Researcher: This site on a response regulator from Alphaproteobacteria sets an exposed, greasy stretch of helix among charged side chains. A binder has to cover the nonpolar part while leaving those charges with water or a partner.

The target sequence is MTDVLSGRRILVVEDESLVAMLLETVLGDMGCDVVGPVSNIGDGLSAVAGEAALDAALLDVNVAGQEVFPIAEALQARGVPFVFSTGYGESGLPEHWRGHPTVQKPFTDTAIRDALMVAMDIRTA

The starting design, an 86-residue minibinder, is SNPGFRLFDVFPSPRNFLNMARKLIRKFRRLFERGEMSPERLLRMLRDLREDTRILKEKMGGYLEEEIDEVIRMVEELMEEIRGAL

Modelled complex:
């Protein structure tokens, strides 16, 4: 239990089952509690509205053929930090989301941890 | 998601994919042993992992063959254990 993210509740929005399980495994190894994973926009919005404690979220930009941005807006309104997961880097994001913490696929454990730490404003000791 | 991606395409290298595949298989075994996920769902995900790993083996032309074969064997062993419990 020495990871800086240990005990954090992370919402995962990802529609491919095996990728969602992979993310759950990676975050679980960091000691995180994964909320979801959820596989569509509606369930994601319900999770953001209904979860009393969310420390952060990891959002696949395209979820079941839809863009994730309504969930990003809901998280921002609630003050919950988040990271985009994308195959295209920041250039695939709308202008007002460019510069936001993003993990580009292909990604690693380290890339995911670092992006979450940036989004949560957590510094390395 | 991204249509047409194989799971190994999510990773920067074949070794990175294989390391993560081993982690996934251990997680699936824990879920199976604890009854926390349906055997049918576990078998579907294991079949998908096996298929992607077999395609990787074909692409590698002998490179990492022992490591790839080990992952395939781990998947097949767990699938057999799950089927045997049904």
């Amino acid at each position: 239990m020495t990871d800086v993210l240990s005990g954090r509740r992370i919402l995962v929005v990802e529609d491919e089952s095996l990728v969602a399980m992979l993310l759950e495994t990676v975050l679980g190894d960091m000691g995180c509690d994964v909320v979801g994973p959820v596989s569509n926009i509606g369930d994601g919005l319900s999770a953001v509205a209904g979860e009393a404690a969310l420390d952060a979220a990891l959002l696949d930009v395209n979820v079941a053929g839809q863009e994730v941005f309504p969930i990003a807006e809901a998280l921002q309104a609630r003050g919950v930090p988040f990271v985009f997961s994308t195959g295209y880097g920041e250039s695939g994001l709308p202008e007002h989301w460019r510069g936001h913490p993003t993990v580009q696929k292909p990604f690693t454990d380290t890339a995911i941890r670092d992006a979450l730490m940036v989004a949560m404003d957590i510094r390395t000791a | 998601s991204n249509p047409g991606f194989r799971l190994f395409d999510v990773f920067p290298s074949p070794r990175n994919f294989l390391n993560m595949a081993r982690k996934l298989i251990r997680k699936f075994r824990r879920l199976f042993e604890r009854g926390e996920m349906s055997p049918e769902r576990l078998l579907r995900m294991l079949r998908d992992l096996r298929e992607d790993t077999r395609i990787l083996k074909e692409k590698m032309g002998g490179y990492l063959e022992e490591e790839i074969d080990e992952v395939i064997r781990m998947v097949e062993e767990l699938m057999e254990e799950i089927r045997g419990a049904l």

How do they meet?

Modeller: The structures and outcomes here are all computed, with no binding measured. The binder's opening loop lays L7, F11 and P12 against target L18, V19, L22, P106 and T108, while its S1 reaches target D15 and D60. Binder helix 1 covers target M21 and L22, and M45 in helix 2 also meets target M21. Each trial is compared with the parent sequence, meaning the best design up to that point.

Researcher: What does F11I do in the binder's opening loop?

Modeller: It is predicted to be harmless, with no gain either. Isoleucine rests against target L22 just as phenylalanine does, which suggests that this contact does not need an aromatic ring. The parent sequence stays as it is.

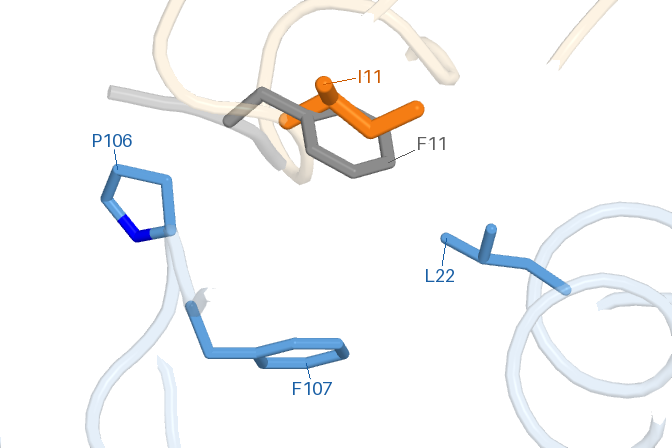
F11I beside target L22, P106 and F107, with the old side chain gray, the new one orange and target residues blue. Dashes in these pictures mark polar contacts in a single prediction; the discussion ignores those that don't recur across predictions.

Researcher: And N2E, near the start of that loop?

Modeller: Predicted binding is about the same. Asparagine only grazes target E16 and Y88. Glutamate forms a salt bridge with target K105, hydrogen bonds to the backbone of target G87 and leans on target Y88. It also comes close to the negative charge of target D60, so repulsion may cancel the gains. The binder keeps N2.

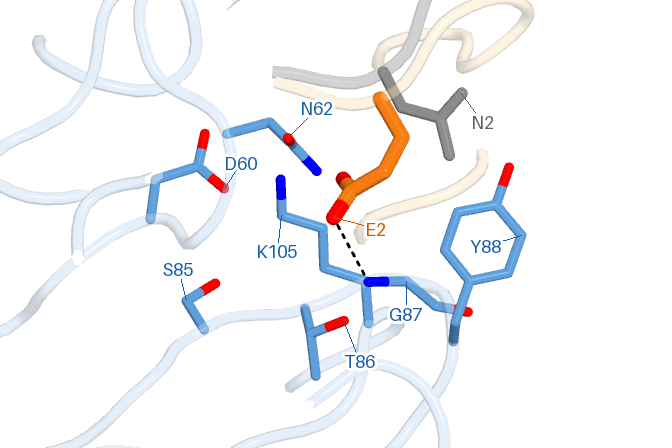
N2E with target D60, G87, Y88 and K105.

Researcher: How does F11Y fare?

Modeller: This replacement is predicted to impair binding and is dropped. Phenylalanine lies against target L22, whereas the tyrosine variant cannot be placed reliably. The added hydroxyl may be costly to bury in nonpolar surroundings, but there are no dependable contacts to confirm that.

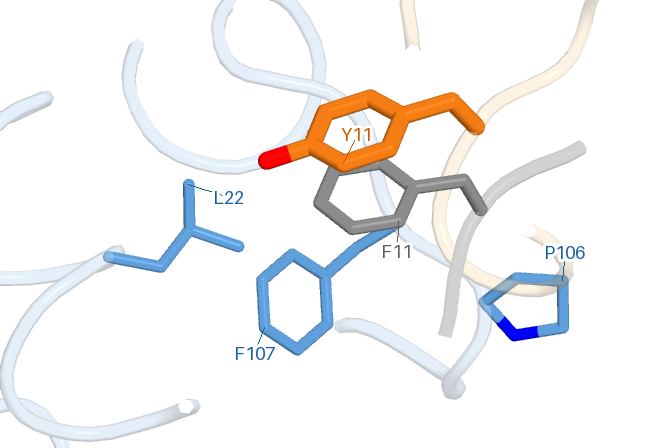
F11Y with target L22, P106 and F107.

Researcher: What about K23R in helix 1?

Modeller: It is predicted to improve binding, and it joins the parent sequence. Lysine touches target T25 and forms salt bridges with target D29 and D109. Arginine keeps the bridges, here without the threonine contact. Its broad guanidinium group offers more hydrogen bond donors, so it may span those carboxylates more comfortably.

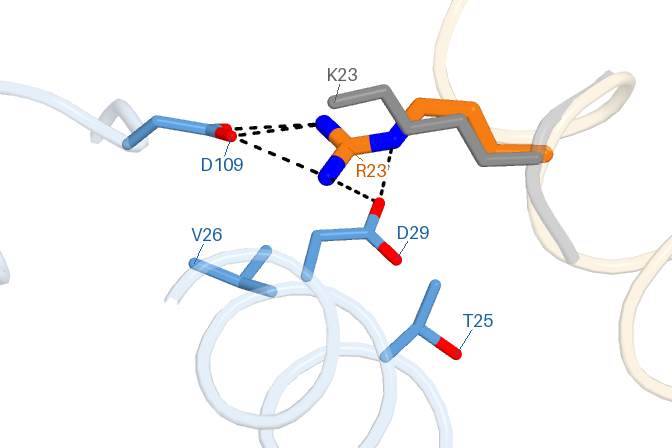
K23R with target T25, V26, D29 and D109.

Researcher: Back in the loop, what comes of L7Y?

Modeller: The prediction is that it is harmful, so leucine stays. Both side chains contact target L18 and V19, and the contacts alone do not explain the difference. A large, flat ring with a polar tip may suit this aliphatic patch less well.

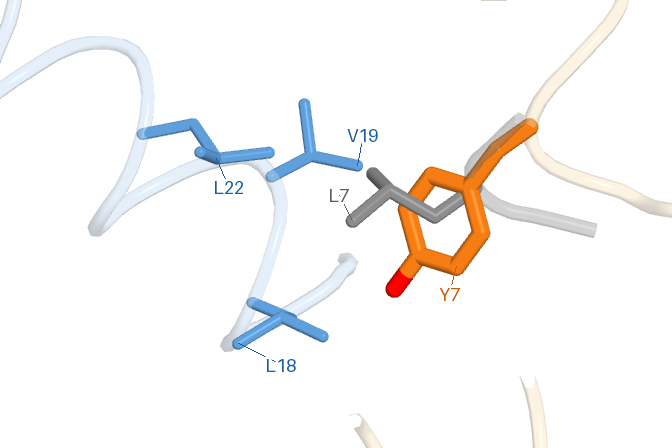
L7Y with target L18, V19 and L22.

Researcher: And L7I at the same position?

Modeller: That is predicted to impair binding severely, and it is set aside. Leucine's seat on target L18 and V19 gives way to an arrangement too uncertain to interpret. Isoleucine has the same size and similar greasiness but branches next to the backbone, so shape probably matters here.

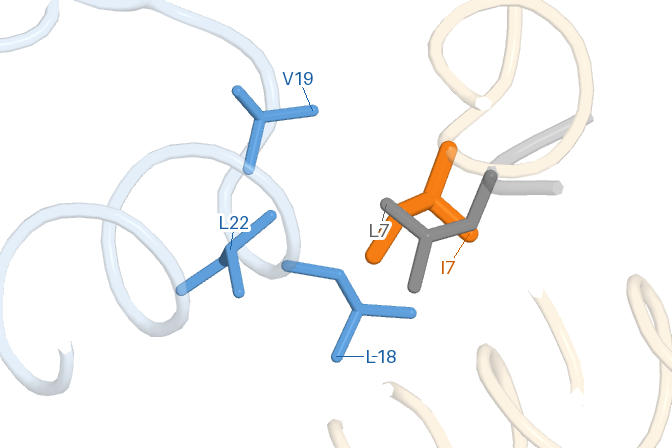
L7I with target L18, V19 and L22.

Researcher: What does M37F do, in the loop between helices 1 and 2?

Modeller: It is predicted to leave binding essentially unchanged. Methionine touches target M21, while phenylalanine finds no lasting contact with the target. That implies the original contact contributes little. The parent sequence retains M37.

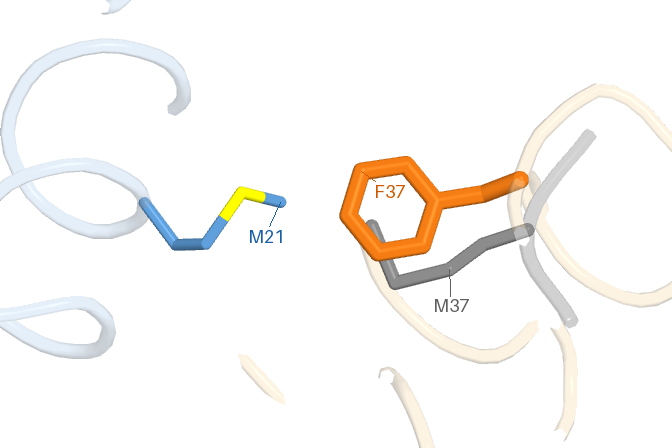
M37F with target M21.

Researcher: How about L24W in helix 1?

Modeller: It is predicted to be very harmful and is not kept. Tryptophan preserves leucine's contacts with target M21 and L22 and adds a hydrogen bond to target T25. Binder V10 and M20 gain contacts too, but binder R23 loses its salt bridge to target D109, and binder M37 leaves target M21. The bulky ring probably disturbs the fit of its neighbours, at a cost the added contacts cannot repay.

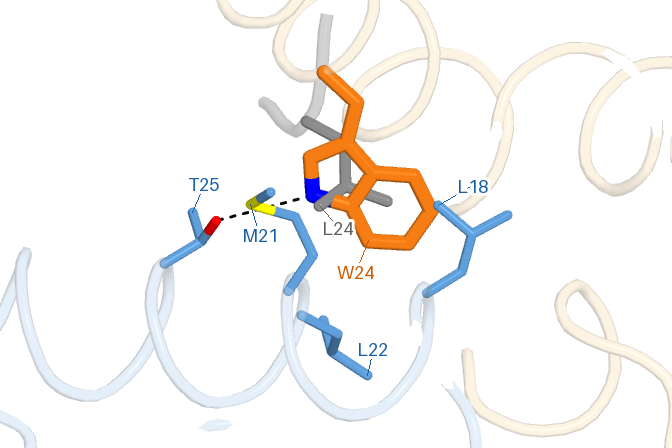
L24W with target L18, M21, L22 and T25.

Researcher: What happens with M37Y?

Modeller: This one is predicted to be harmless, though with no advantage to carry forward. Tyrosine maintains methionine's contact with target M21, and binder L31 now meets that residue as well. Together with the phenylalanine result, this suggests that position 37 tolerates large side chains without getting much from them.

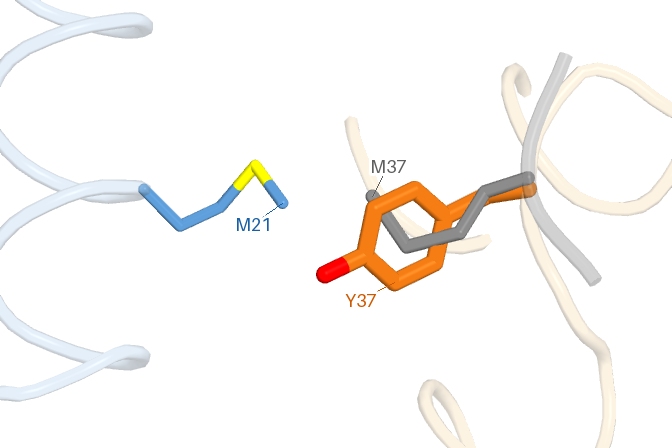
M37Y with target M21.

Researcher: And L31W, further along helix 1?

Modeller: Binding is predicted to be greatly impaired, so L31 remains. Leucine only brushes target M21, and the tryptophan variant has no trustworthy placement, which leaves the cause open. The ring might crowd the interface or the binder's own helices. A residue with little target contact is not necessarily free to change.

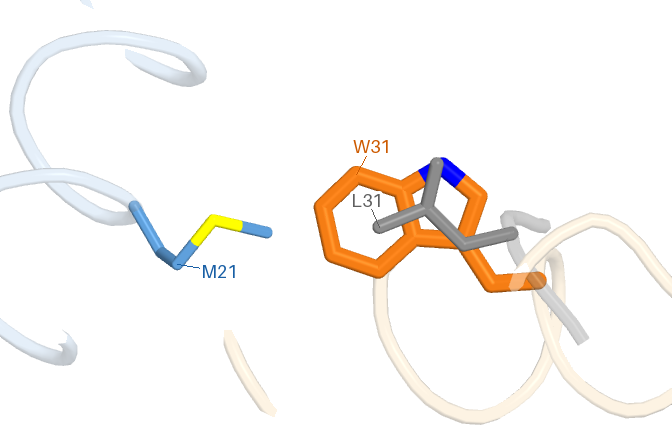
L31W with target M21.

Researcher: What is the effect of L7S?

Modeller: Serine is predicted to be harmful there and is rejected. Leucine reaches target L18 and V19, but serine reaches only target L18. Binder V10 picks up a contact with target V19, apparently without making up for it. A small polar side chain probably covers too little of this patch.

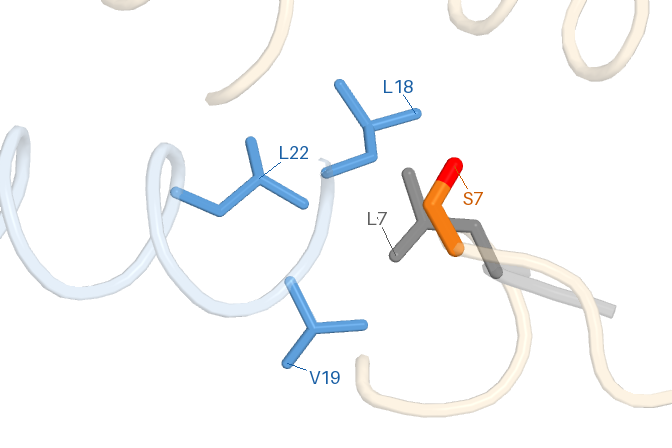
L7S with target L18, V19 and L22.

Researcher: Over in helix 2, what does M45I do?

Modeller: It is predicted to impair binding sharply. Methionine stretches across target S17, L18 and M21, and of these isoleucine retains only L18. The likely reason is reach, since a long, flexible chain can follow a surface that a short, branched one cannot. The parent sequence keeps methionine.

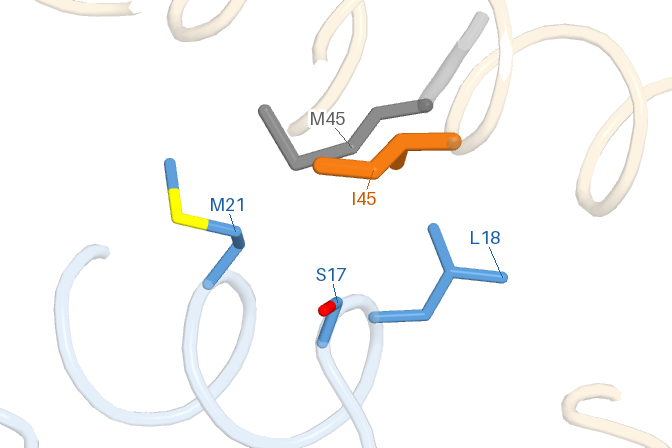
M45I with target S17, L18 and M21.

Researcher: How does K27Y in helix 1 turn out?

Modeller: The replacement is predicted to be harmful and goes no further. In the parent sequence, lysine lies along target M21. Tyrosine instead contacts target E24 and T25, with a hydrogen bond to the glutamate. That may be a poor exchange for covering the methionine and holding a positive charge near an acidic residue.

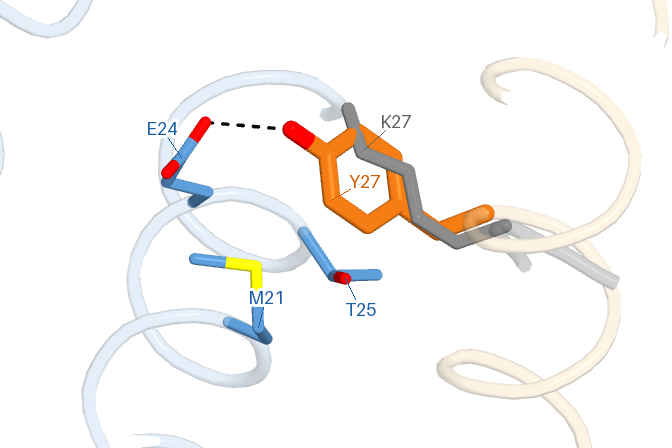
K27Y with target M21, E24 and T25.

Researcher: And M20F, earlier in that helix?

Modeller: It is predicted to impair binding, so M20 is retained. Phenylalanine keeps the contact with target L22 and adds target T25, while binder S1 gains backbone hydrogen bonds to target D60 and N62. However, binder R23 loses its bridge to target D109, and binder L24 comes off target L22. As with L24W, a rigid ring seems to unsettle the neighbouring salt bridge.

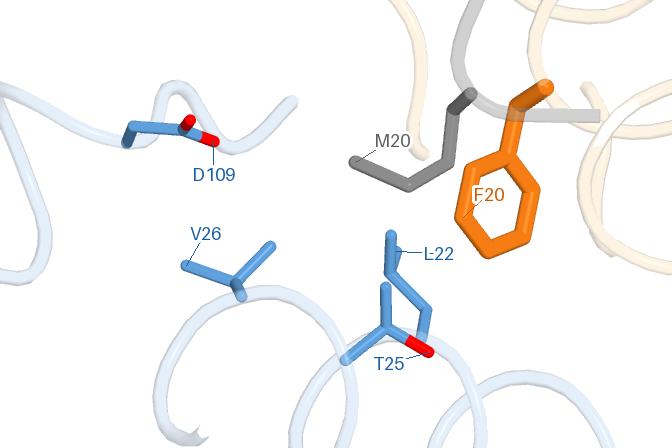
M20F with target L22, T25, V26 and D109.

Researcher: What about F11R in the opening loop?

Modeller: Arginine is predicted to be harmful and is not adopted. It gives up phenylalanine's contact with target L22 without finding a stable partner, and the binder shifts. Binder M20, R23 and L31 make new contacts, but binder L7 leaves target L18, binder M37 leaves target M21, and the backbone hydrogen bond between binder V10 and target F107 breaks. A charge seems poorly suited to this nonpolar spot.

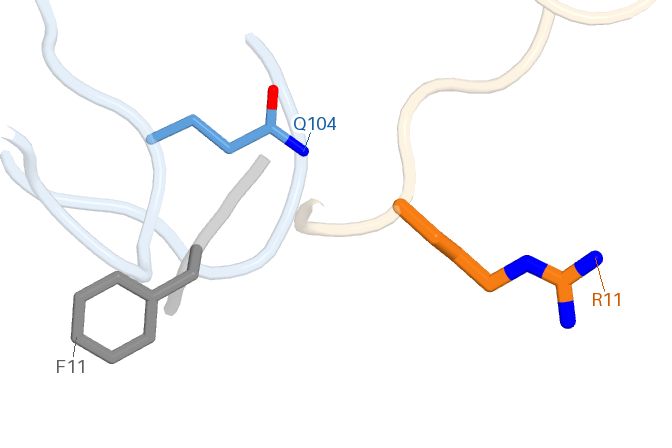
F11R with target Q104, the old binder overlaid on the new pose.

Researcher: What does F11L do?

Modeller: It is predicted to improve binding greatly, and it enters the parent sequence alongside K23R. Leucine touches target L22 as phenylalanine does, so the direct contact does not explain the gain. Elsewhere, binder S1 gains hydrogen bonds to target E14 and D60, while binder F5, L24 and M37 lose contacts with target V19, L22 and M21, respectively. Leucine may let the loop settle so that its tip sits better. Isoleucine made no difference in the starting design, which points to shape as well as nonpolar character.

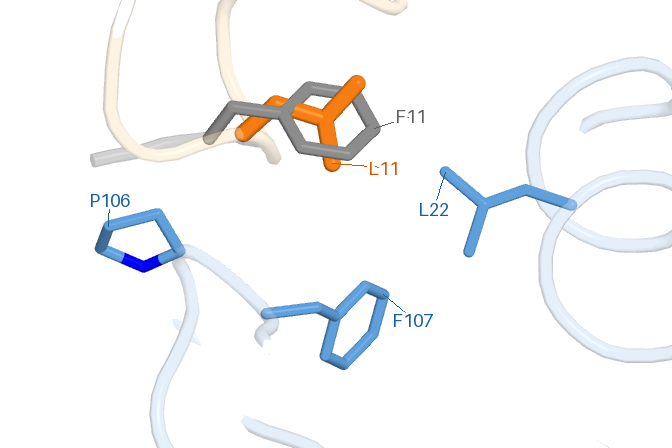
F11L with target L22, P106 and F107.

Researcher: And its neighbour, with P12E?

Modeller: That is predicted to be very harmful, so proline stays. Proline nestles against target P106 and F107, whereas glutamate holds no consistent contact. Binder S1 also loses hydrogen bonds to target E14, D15 and D60. Proline's ring restricts the backbone, so it may both supply a nonpolar surface and hold the loop in shape.

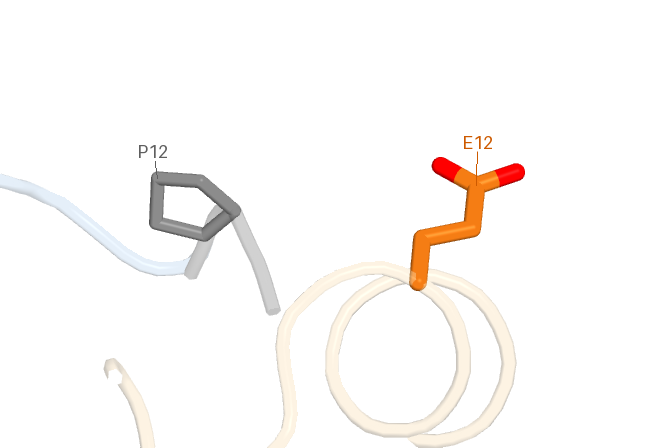
P12E, with the old binder overlaid on the new pose and no target residue near enough to draw.

Researcher: What comes of K27W in helix 1?

Modeller: Tryptophan is predicted to impair binding heavily and is discarded. In the current parent sequence, lysine contacts target M21, E24 and T25. Tryptophan keeps the latter two, and binder S1 loses its backbone hydrogen bond to target D60. Both aromatic replacements here give up target M21 and the positive charge, so either loss could be responsible.

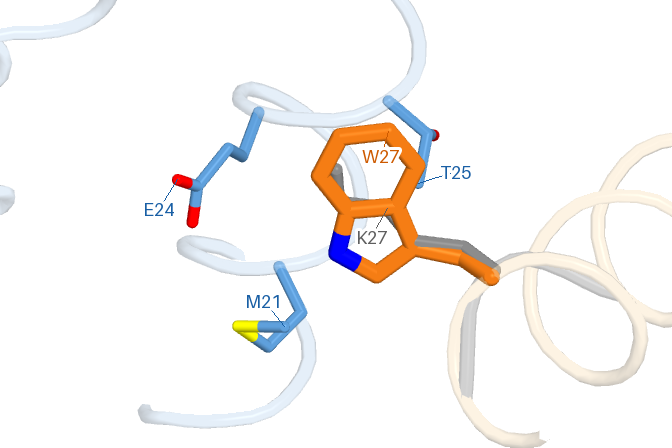
K27W with target M21, E24 and T25.

Researcher: How does F5E fare in the opening loop?

Modeller: It is predicted to be helpful and is carried forward. Phenylalanine rests against target K105, and glutamate preserves that contact while adding a salt bridge to it. Charge pairing is the likely benefit. N2E reaches the same lysine with no net gain, perhaps because it also puts its charge near target D60.

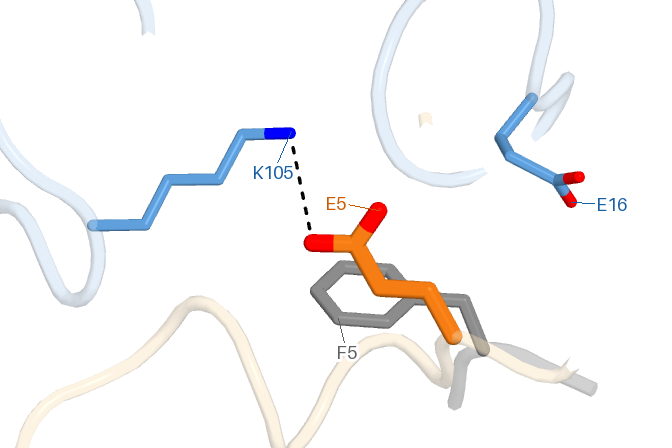
F5E with target E16 and K105.

Researcher: Which design is best overall?

Modeller: The one carrying F5E/F11L/K23R. It is predicted to bind far better than the start, and its interface is modelled with confidence.

Its sequence is SNPGERLFDVLPSPRNFLNMARRLIRKFRRLFERGEMSPERLLRMLRDLREDTRILKEKMGGYLEEEIDEVIRMVEELMEEIRGAL

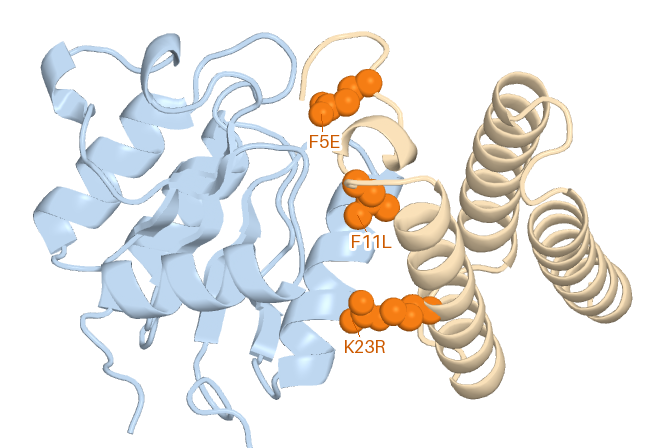
The whole final complex, with the target pale blue, the binder pale orange and side chains that differ from the start as orange spheres.

Researcher: So what does this target want from a binder?

Modeller: The predictions favor closely fitted nonpolar side chains over target L18, V19, M21 and L22. In the binder's loop, that means leucine at positions 7 and 11, with proline at 12 against target P106 and F107. In its helices, they favor M20, L24 and the long reach of M45, with K27 lying along target M21. Binder F28, D48 and L49 also contact this patch, and binder S1 and V10 attach the loop through hydrogen bonds, though no trial varies those positions.

Around the patch, the predictions favor complementary charges: arginine at binder position 23 for target D29 and D109, and glutamate at position 5 for target K105. Binder position 37 is indifferent to the aromatic rings tried. The things they suggest avoiding in the binder are bulky aromatics at 20, 24, 27 and 31, isoleucine at 7 and 45, tyrosine or serine at 7, tyrosine or arginine at 11, and glutamate in place of the proline at 12.